User: The target is a HicB-like antitoxin domain-containing protein from Cyanophyceae.

Target sequence: MNPKYQVNIAWSQEDECYLVYLPDFADEIMQPVSHGNTYQEALQNGLEVMEELILNLQATGQALPIAKLISV

Starting minibinder: MIIEFTPEDDDGVVVRFEVTDDTIEMEIDFINANGERGTSTSTYPYEGSKNIGKIFRRLRRLAVLQLLRLQREGLLRPFNFKFPFSFRVISQ

The predicted pose of the binder on its target:
């Protein structure tokens, strides 16, 4: 499986960290899904959540979300 | 500090954290697929942070990841991950 899912990372001044959003999974899980002190850490944490979400949906017989491609 | 997370839509799940200067201990009490009580325990390293927002976001992520794993393994009855957890601080 190689869907083209989006990972959005944005700095939060209030939390002094990078917040991670998975917009393609917004109907599946509350956002943001993770955070990190660097872009690299935030990305890895977000991908861990995404992988577990995909595995969970597959194991429970649920359809994976259709990627919401962005033209920007 | 002891923090308790309760999903708004599922009274069968309670997540409890004990946070110290260098560890996070997580315990999830849940109702398994057979209607029986189950418990999952985990310990994570923690580099003491005084930023409350980061602490709660880290705790929520840990809970969600483990609940997702429990459900994937067939150990947790259906759970709605779209709703937020309610939380309260039990002790500091």
């Amino acid at each position: 499986m190689n869907p083209k899912y989006q990972v959005n990372i944005a700095w939060s001044q209030e939390d002094e960290c990078y917040l991670v959003y998975l917009p393609d999974f917004a109907d599946e899980i509350m956002q943001p899904v993770s955070h990190g002190n660097t872009y690299q850490e935030a990305l890895q944490n977000g991908l861990e959540v995404m992988e577990e979400l995909i595995l969970n949906l597959q194991a429970t017989g649920q359809a994976l979300p259709i990627a919401k491609l962005i033209s920007v | 500090m002891i923090i308790e997370f309760t999903p708004e839509d599922d009274d069968g799940v309670v997540v409890r954290f004990e946070v110290t200067d260098d560890t996070i201990e997580m315990e999830i009490d849940f109702i398994n697929a057979n209607g029986e009580r189950g418990t999952s325990t985990s310990t994570y390293p923690y580099e003491g942070s005084k930023n409350i927002g980061k602490i709660f976001r880290r705790l929520r992520r840990l809970a969600v990841l483990q609940l997702l794993r429990l459900q994937r393994e067939g150990l947790l009855r259906p759970f709605n991950f779209k709703f937020p957890f309610s939380f309260r601080v039990i002790s500091q």

All structures and binding outcomes here are computed rather than measured. Is the binder substitution R72Y tolerated without loss of affinity?

Expert: No, predicted affinity falls sharply. In the binder's helix, Arg72 forms a salt bridge with target Glu52 and lies against Leu55, Asn56 and Ala59. The tyrosine variant cannot be placed reliably on the target, so its contacts are unknown, but the lost charge and flexibility may be responsible. Arg72 stays.

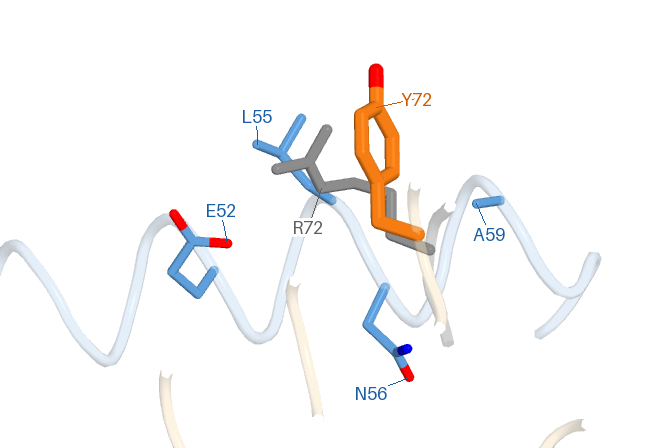
R72Y beside target Glu52, Leu55, Asn56 and Ala59, with the old side chain gray, the new one orange and target residues blue. The close-ups each come from a single predicted structure, whose polar contacts are dashed; the text follows the consensus of the predictions, so the two can differ.

User: Does G53R weaken or strengthen the binder's grip?

Expert: It strengthens the predicted grip. Gly53, in the helix, only grazes target Asp15, whereas arginine makes salt bridges to Glu14 and Asp15, a plausible charge match for this acidic loop. Binder Arg61 also gains a salt bridge to target Glu48. This variant becomes the parent sequence.

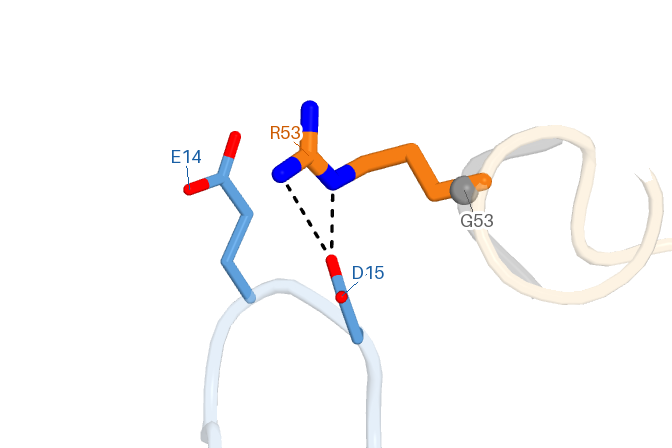
G53R with target Glu14 and Asp15.

User: How does R61H+V89E look for binding?

Expert: Unremarkable, with predicted binding about the same. At helix position 61, histidine keeps arginine's contacts with target Ser34 and Asn45 but loses Val49 and the Glu48 salt bridge. Binder strand position 89 makes no lasting contact either way. Why the losses cost so little is unclear. The parent sequence stands.

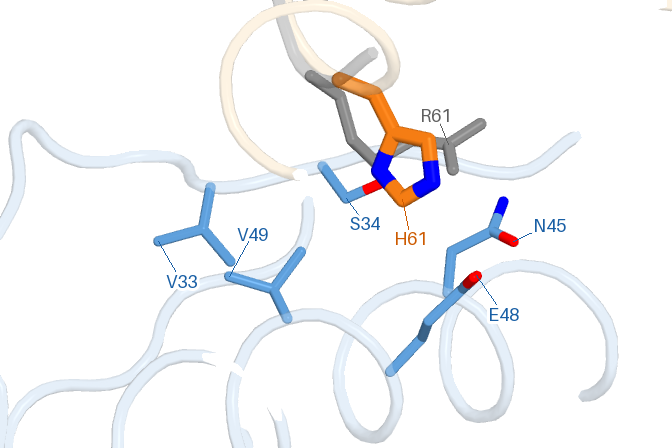
R61H with target Val33, Ser34, Asn45, Glu48 and Val49.

User: Is N51M+R53P tolerated?

Expert: No, modelled affinity drops. The binder's loop residue Asn51 loses its hydrogen bond to the backbone of target Asp15, the Arg53 salt bridges disappear, and neither replacement engages steadily. Proline may also disturb the helix, but the effects cannot be separated. Neither substitution is kept.

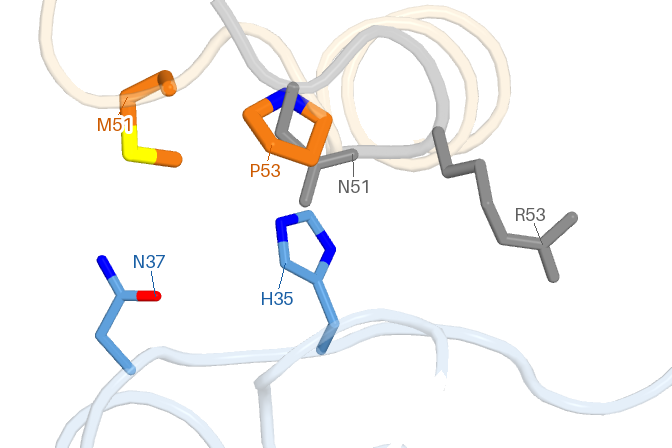
N51M+R53P with target His35 and Asn37, the old binder overlaid on the new pose.

User: Does F5A+R58K loosen or tighten the grip?

Expert: It is predicted to tighten it. Binder strand position 5 has no stable target contact before or after, and helix position 58 only brushes target His35 with either side chain. Binder Arg53 gains a hydrogen bond to the backbone of target Glu14, so the benefit may be indirect. Neither substitution can be credited alone, and both join the parent sequence.

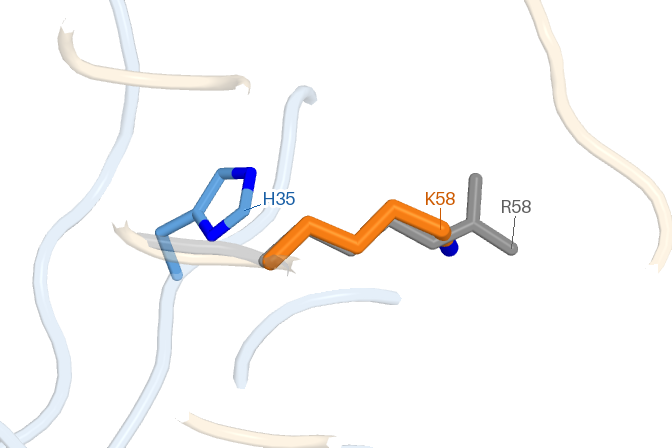
R58K with target His35.

User: How does L68A look for binding?

Expert: Poor; predicted binding deteriorates. The binder's helical Leu68 nestles against target Glu52, Leu53 and Asn56, while alanine no longer reaches Leu53. That lost hydrophobic packing seems to outweigh hydrogen bonds gained elsewhere, and leucine is retained.

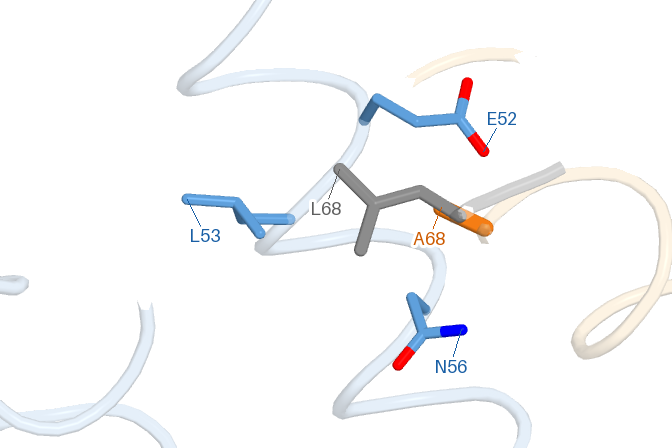
L68A with target Glu52, Leu53 and Asn56.

User: Is K82G tolerated without loss of affinity?

Expert: Yes, with predicted affinity essentially unchanged. The binder's loop residue Lys82 rests against target Asp27, whereas glycine only skims Glu28, Ile29 and Met30. The lysine contact appears dispensable, but the parent sequence stays as it is.

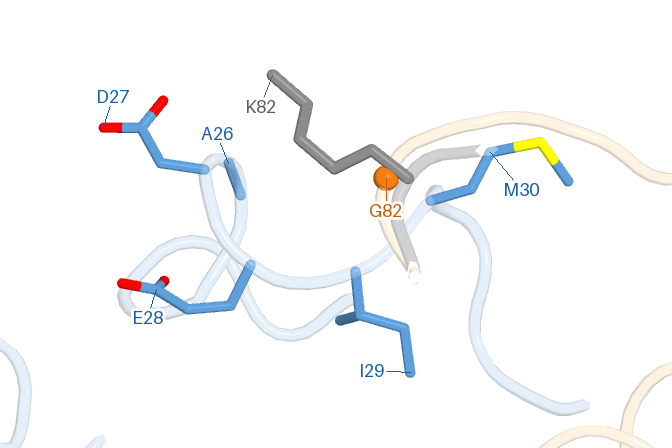
K82G with target residues Ala26 through Met30.

User: Does K54R weaken or strengthen the grip?

Expert: Neither, the modelled grip is much the same. At this helix position, arginine preserves lysine's hydrogen bond to target Asn37 and its packing against Cys17, but gives up Asp15 and His35. The preserved contacts may be the more important ones. Lys54 remains in the parent sequence.

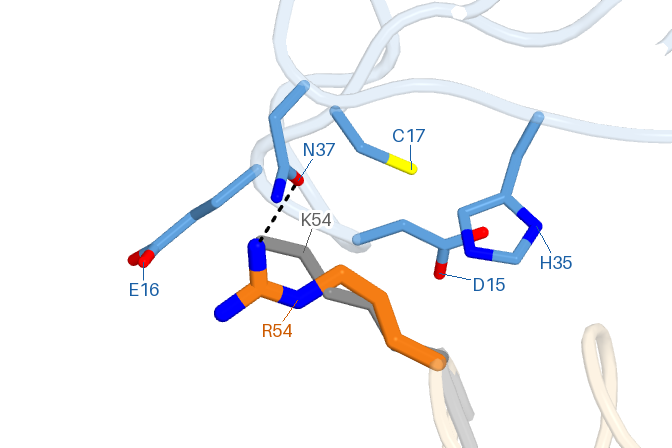
K54R with target Asp15, Glu16, Cys17, His35 and Asn37.

User: How does Q71E look?

Expert: Neutral, with no real change in expected binding. Both glutamine and glutamate hydrogen-bond from the binder's helix to target Asn56, and glutamate also touches Thr60. Their similar reach probably lets either serve. The substitution is not carried forward.

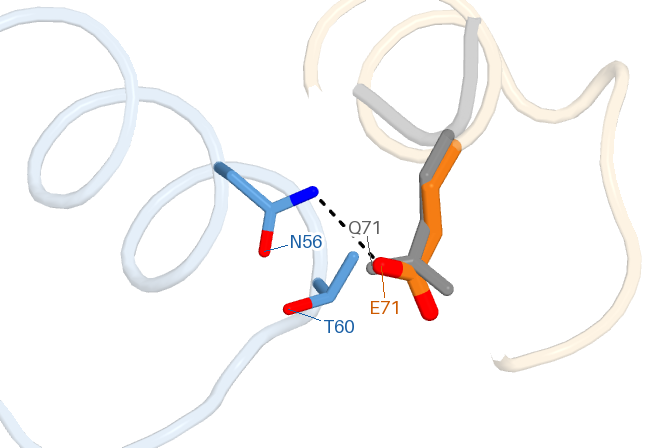
Q71E with target Asn56 and Thr60.

User: Can the binder take F81L without losing affinity?

Expert: No, computed affinity declines. Like phenylalanine, leucine in this loop sits against target Ile29 and shares a backbone hydrogen bond with Met30, so the local contacts do not explain the result. The aromatic ring may fit more fully, though binder Arg53 also loses its hydrogen bond to the target Glu14 backbone. Phenylalanine stays.

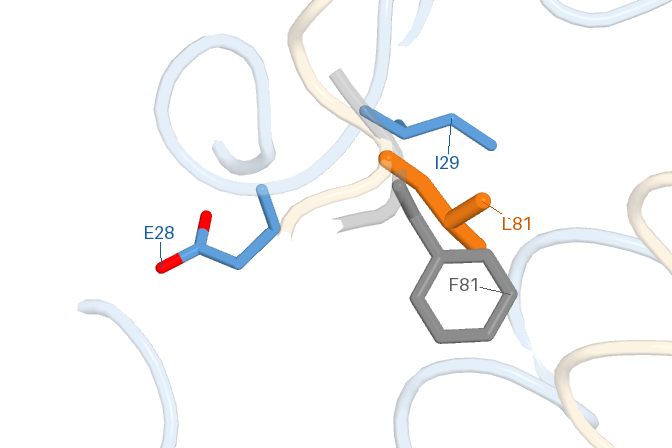
F81L with target Glu28 and Ile29.

User: Does K82A weaken or strengthen the hold on the target?

Expert: Neither, the predicted hold is about equal. Alanine trades lysine's contact with target Asp27 for one with Ile29. Together with the glycine variant, this suggests the loop position needs neither length nor charge. The parent sequence is unchanged.

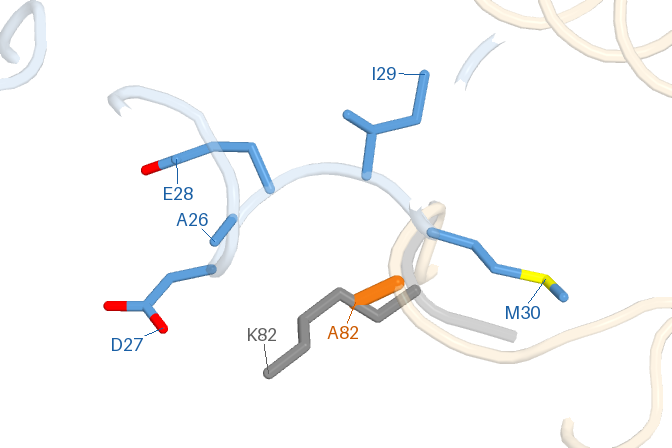
K82A with target residues Ala26 through Met30.

User: How does F83T look for binding?

Expert: Promising: predicted binding improves. At this binder loop position, both residues make only glancing contact with target Met30, and some contacts elsewhere are lost, so the interface offers no clear explanation. A smaller, more polar side chain might suit the loop itself. Thr83 enters the parent sequence.

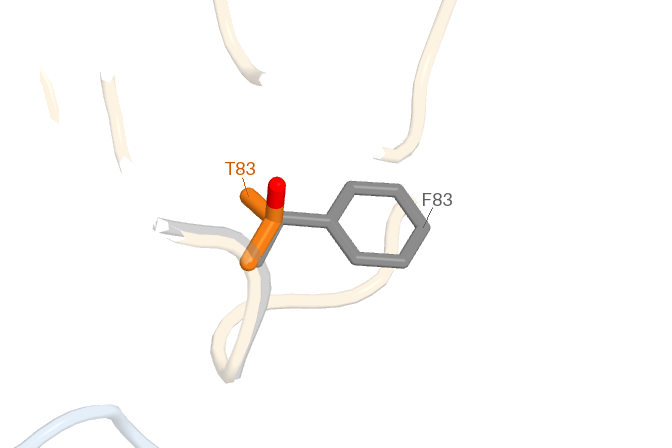
F83T, with no target residue near enough to be drawn.

User: Is K58Q+F81N tolerated?

Expert: No, predicted affinity decreases. Gln58 in the binder's helix meets target His35 more closely than lysine does. Asn81 in the binder's loop keeps the backbone bond to target Met30 but loses the packing against Ile29. Given F81L, losing the ring is a likely cause, although this variant does not isolate it. Both substitutions are dropped.

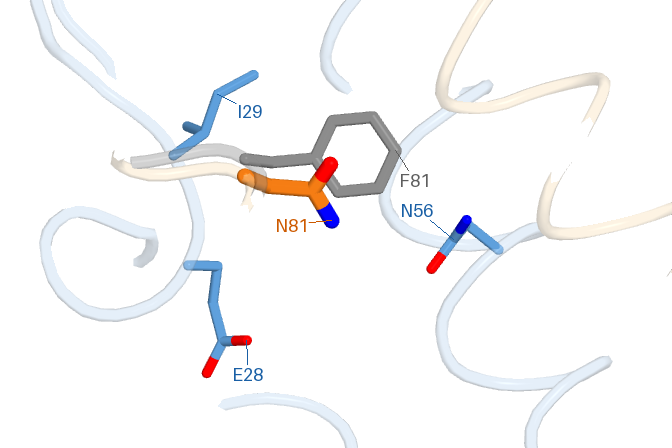
F81N with target Glu28, Ile29 and Asn56.

User: Does S49E weaken or strengthen the grip?

Expert: It strengthens the modelled grip. Ser49, in a binder loop, has no persistent target contact, and glutamate just reaches target Asn37, while binder Arg53 loses packing against target Asp15. These shifts do not readily account for the gain. S49E is added to the parent sequence.

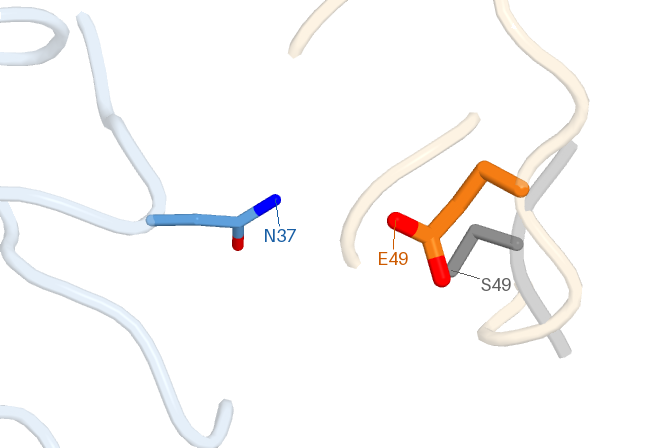
S49E with target Asn37.

User: How does N51D look for binding?

Expert: Unremarkable, with computed binding about level. Asparagine in this loop lightly touches target Asp15 and Glu16, and aspartate grazes only Asp15. Binder Arg53 loses its salt bridge to target Asp15 at no evident cost. The parent sequence keeps Asn51.

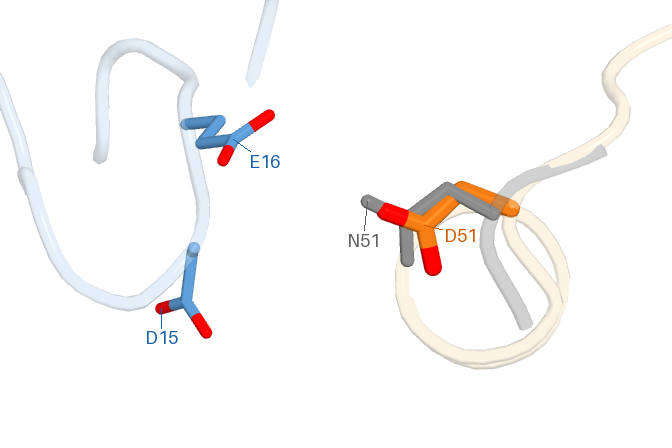
N51D with target Asp15 and Glu16.

User: Is L68T tolerated without loss of affinity?

Expert: No, affinity is predicted to fall. Threonine still touches target Asn56 but loses leucine's backbone hydrogen bond to it, along with the packing against Glu52 and Leu53. As with alanine, the side chain seems too short for this site on the target helix. Leucine stays.

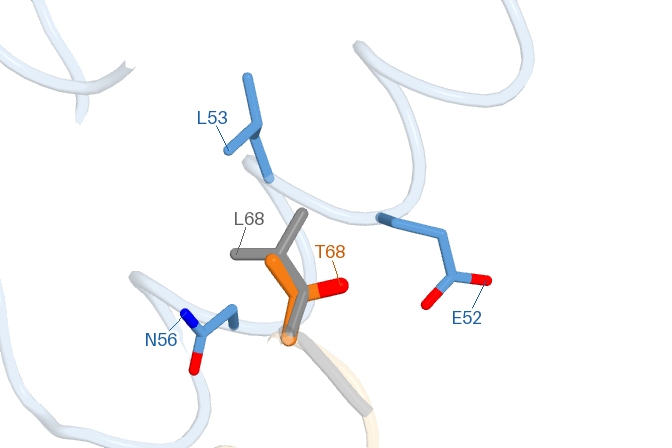
L68T with target Glu52, Leu53 and Asn56.

User: Which variant ranks highest overall?

Expert: The one carrying F5A+S49E+G53R+R58K+F83T. It is predicted to bind far better than the starting binder, and its interface is modelled with confidence.

Its sequence: MIIEATPEDDDGVVVRFEVTDDTIEMEIDFINANGERGTSTSTYPYEGEKNIRKIFRKLRRLAVLQLLRLQREGLLRPFNFKTPFSFRVISQ

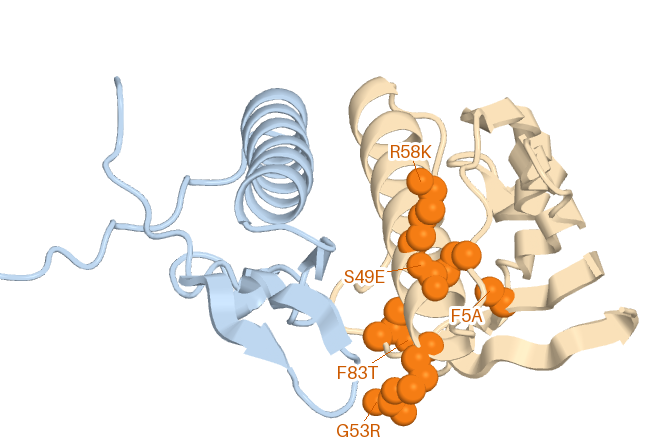
The whole final complex, with the target pale blue, the binder pale orange and side chains that differ from the start as orange spheres.

User: What does this target want from a binder?

Expert: The predictions favor a helix that combines positive charges with a hydrophobic middle. At one end, binder Arg53 and Arg57 pair with the target's acidic Glu14 and Asp15 loop, while lysine or arginine at binder position 54 hydrogen-bonds to target Asn37. Further along, binder Arg61, Arg69 and Arg72 meet the acidic patch of target Glu48 and Glu52. Among these charges, binder Val64, Leu65 and Leu68 cover target Ile29, Val49 and Leu53, respectively. Outside the helix, binder Phe81 supplies an aromatic ring against target Ile29 and a backbone bond to Met30.

The predictions also favor binder Glu49, Thr83 and the pairing of Ala5 with Lys58, for reasons the contacts leave open. They allow histidine at 61 (seen only alongside V89E), glutamate at 71 and small residues at 82. They disfavor tyrosine in place of Arg72, shortening Leu68, giving up the Phe81 ring, and combining methionine at 51 with proline at 53.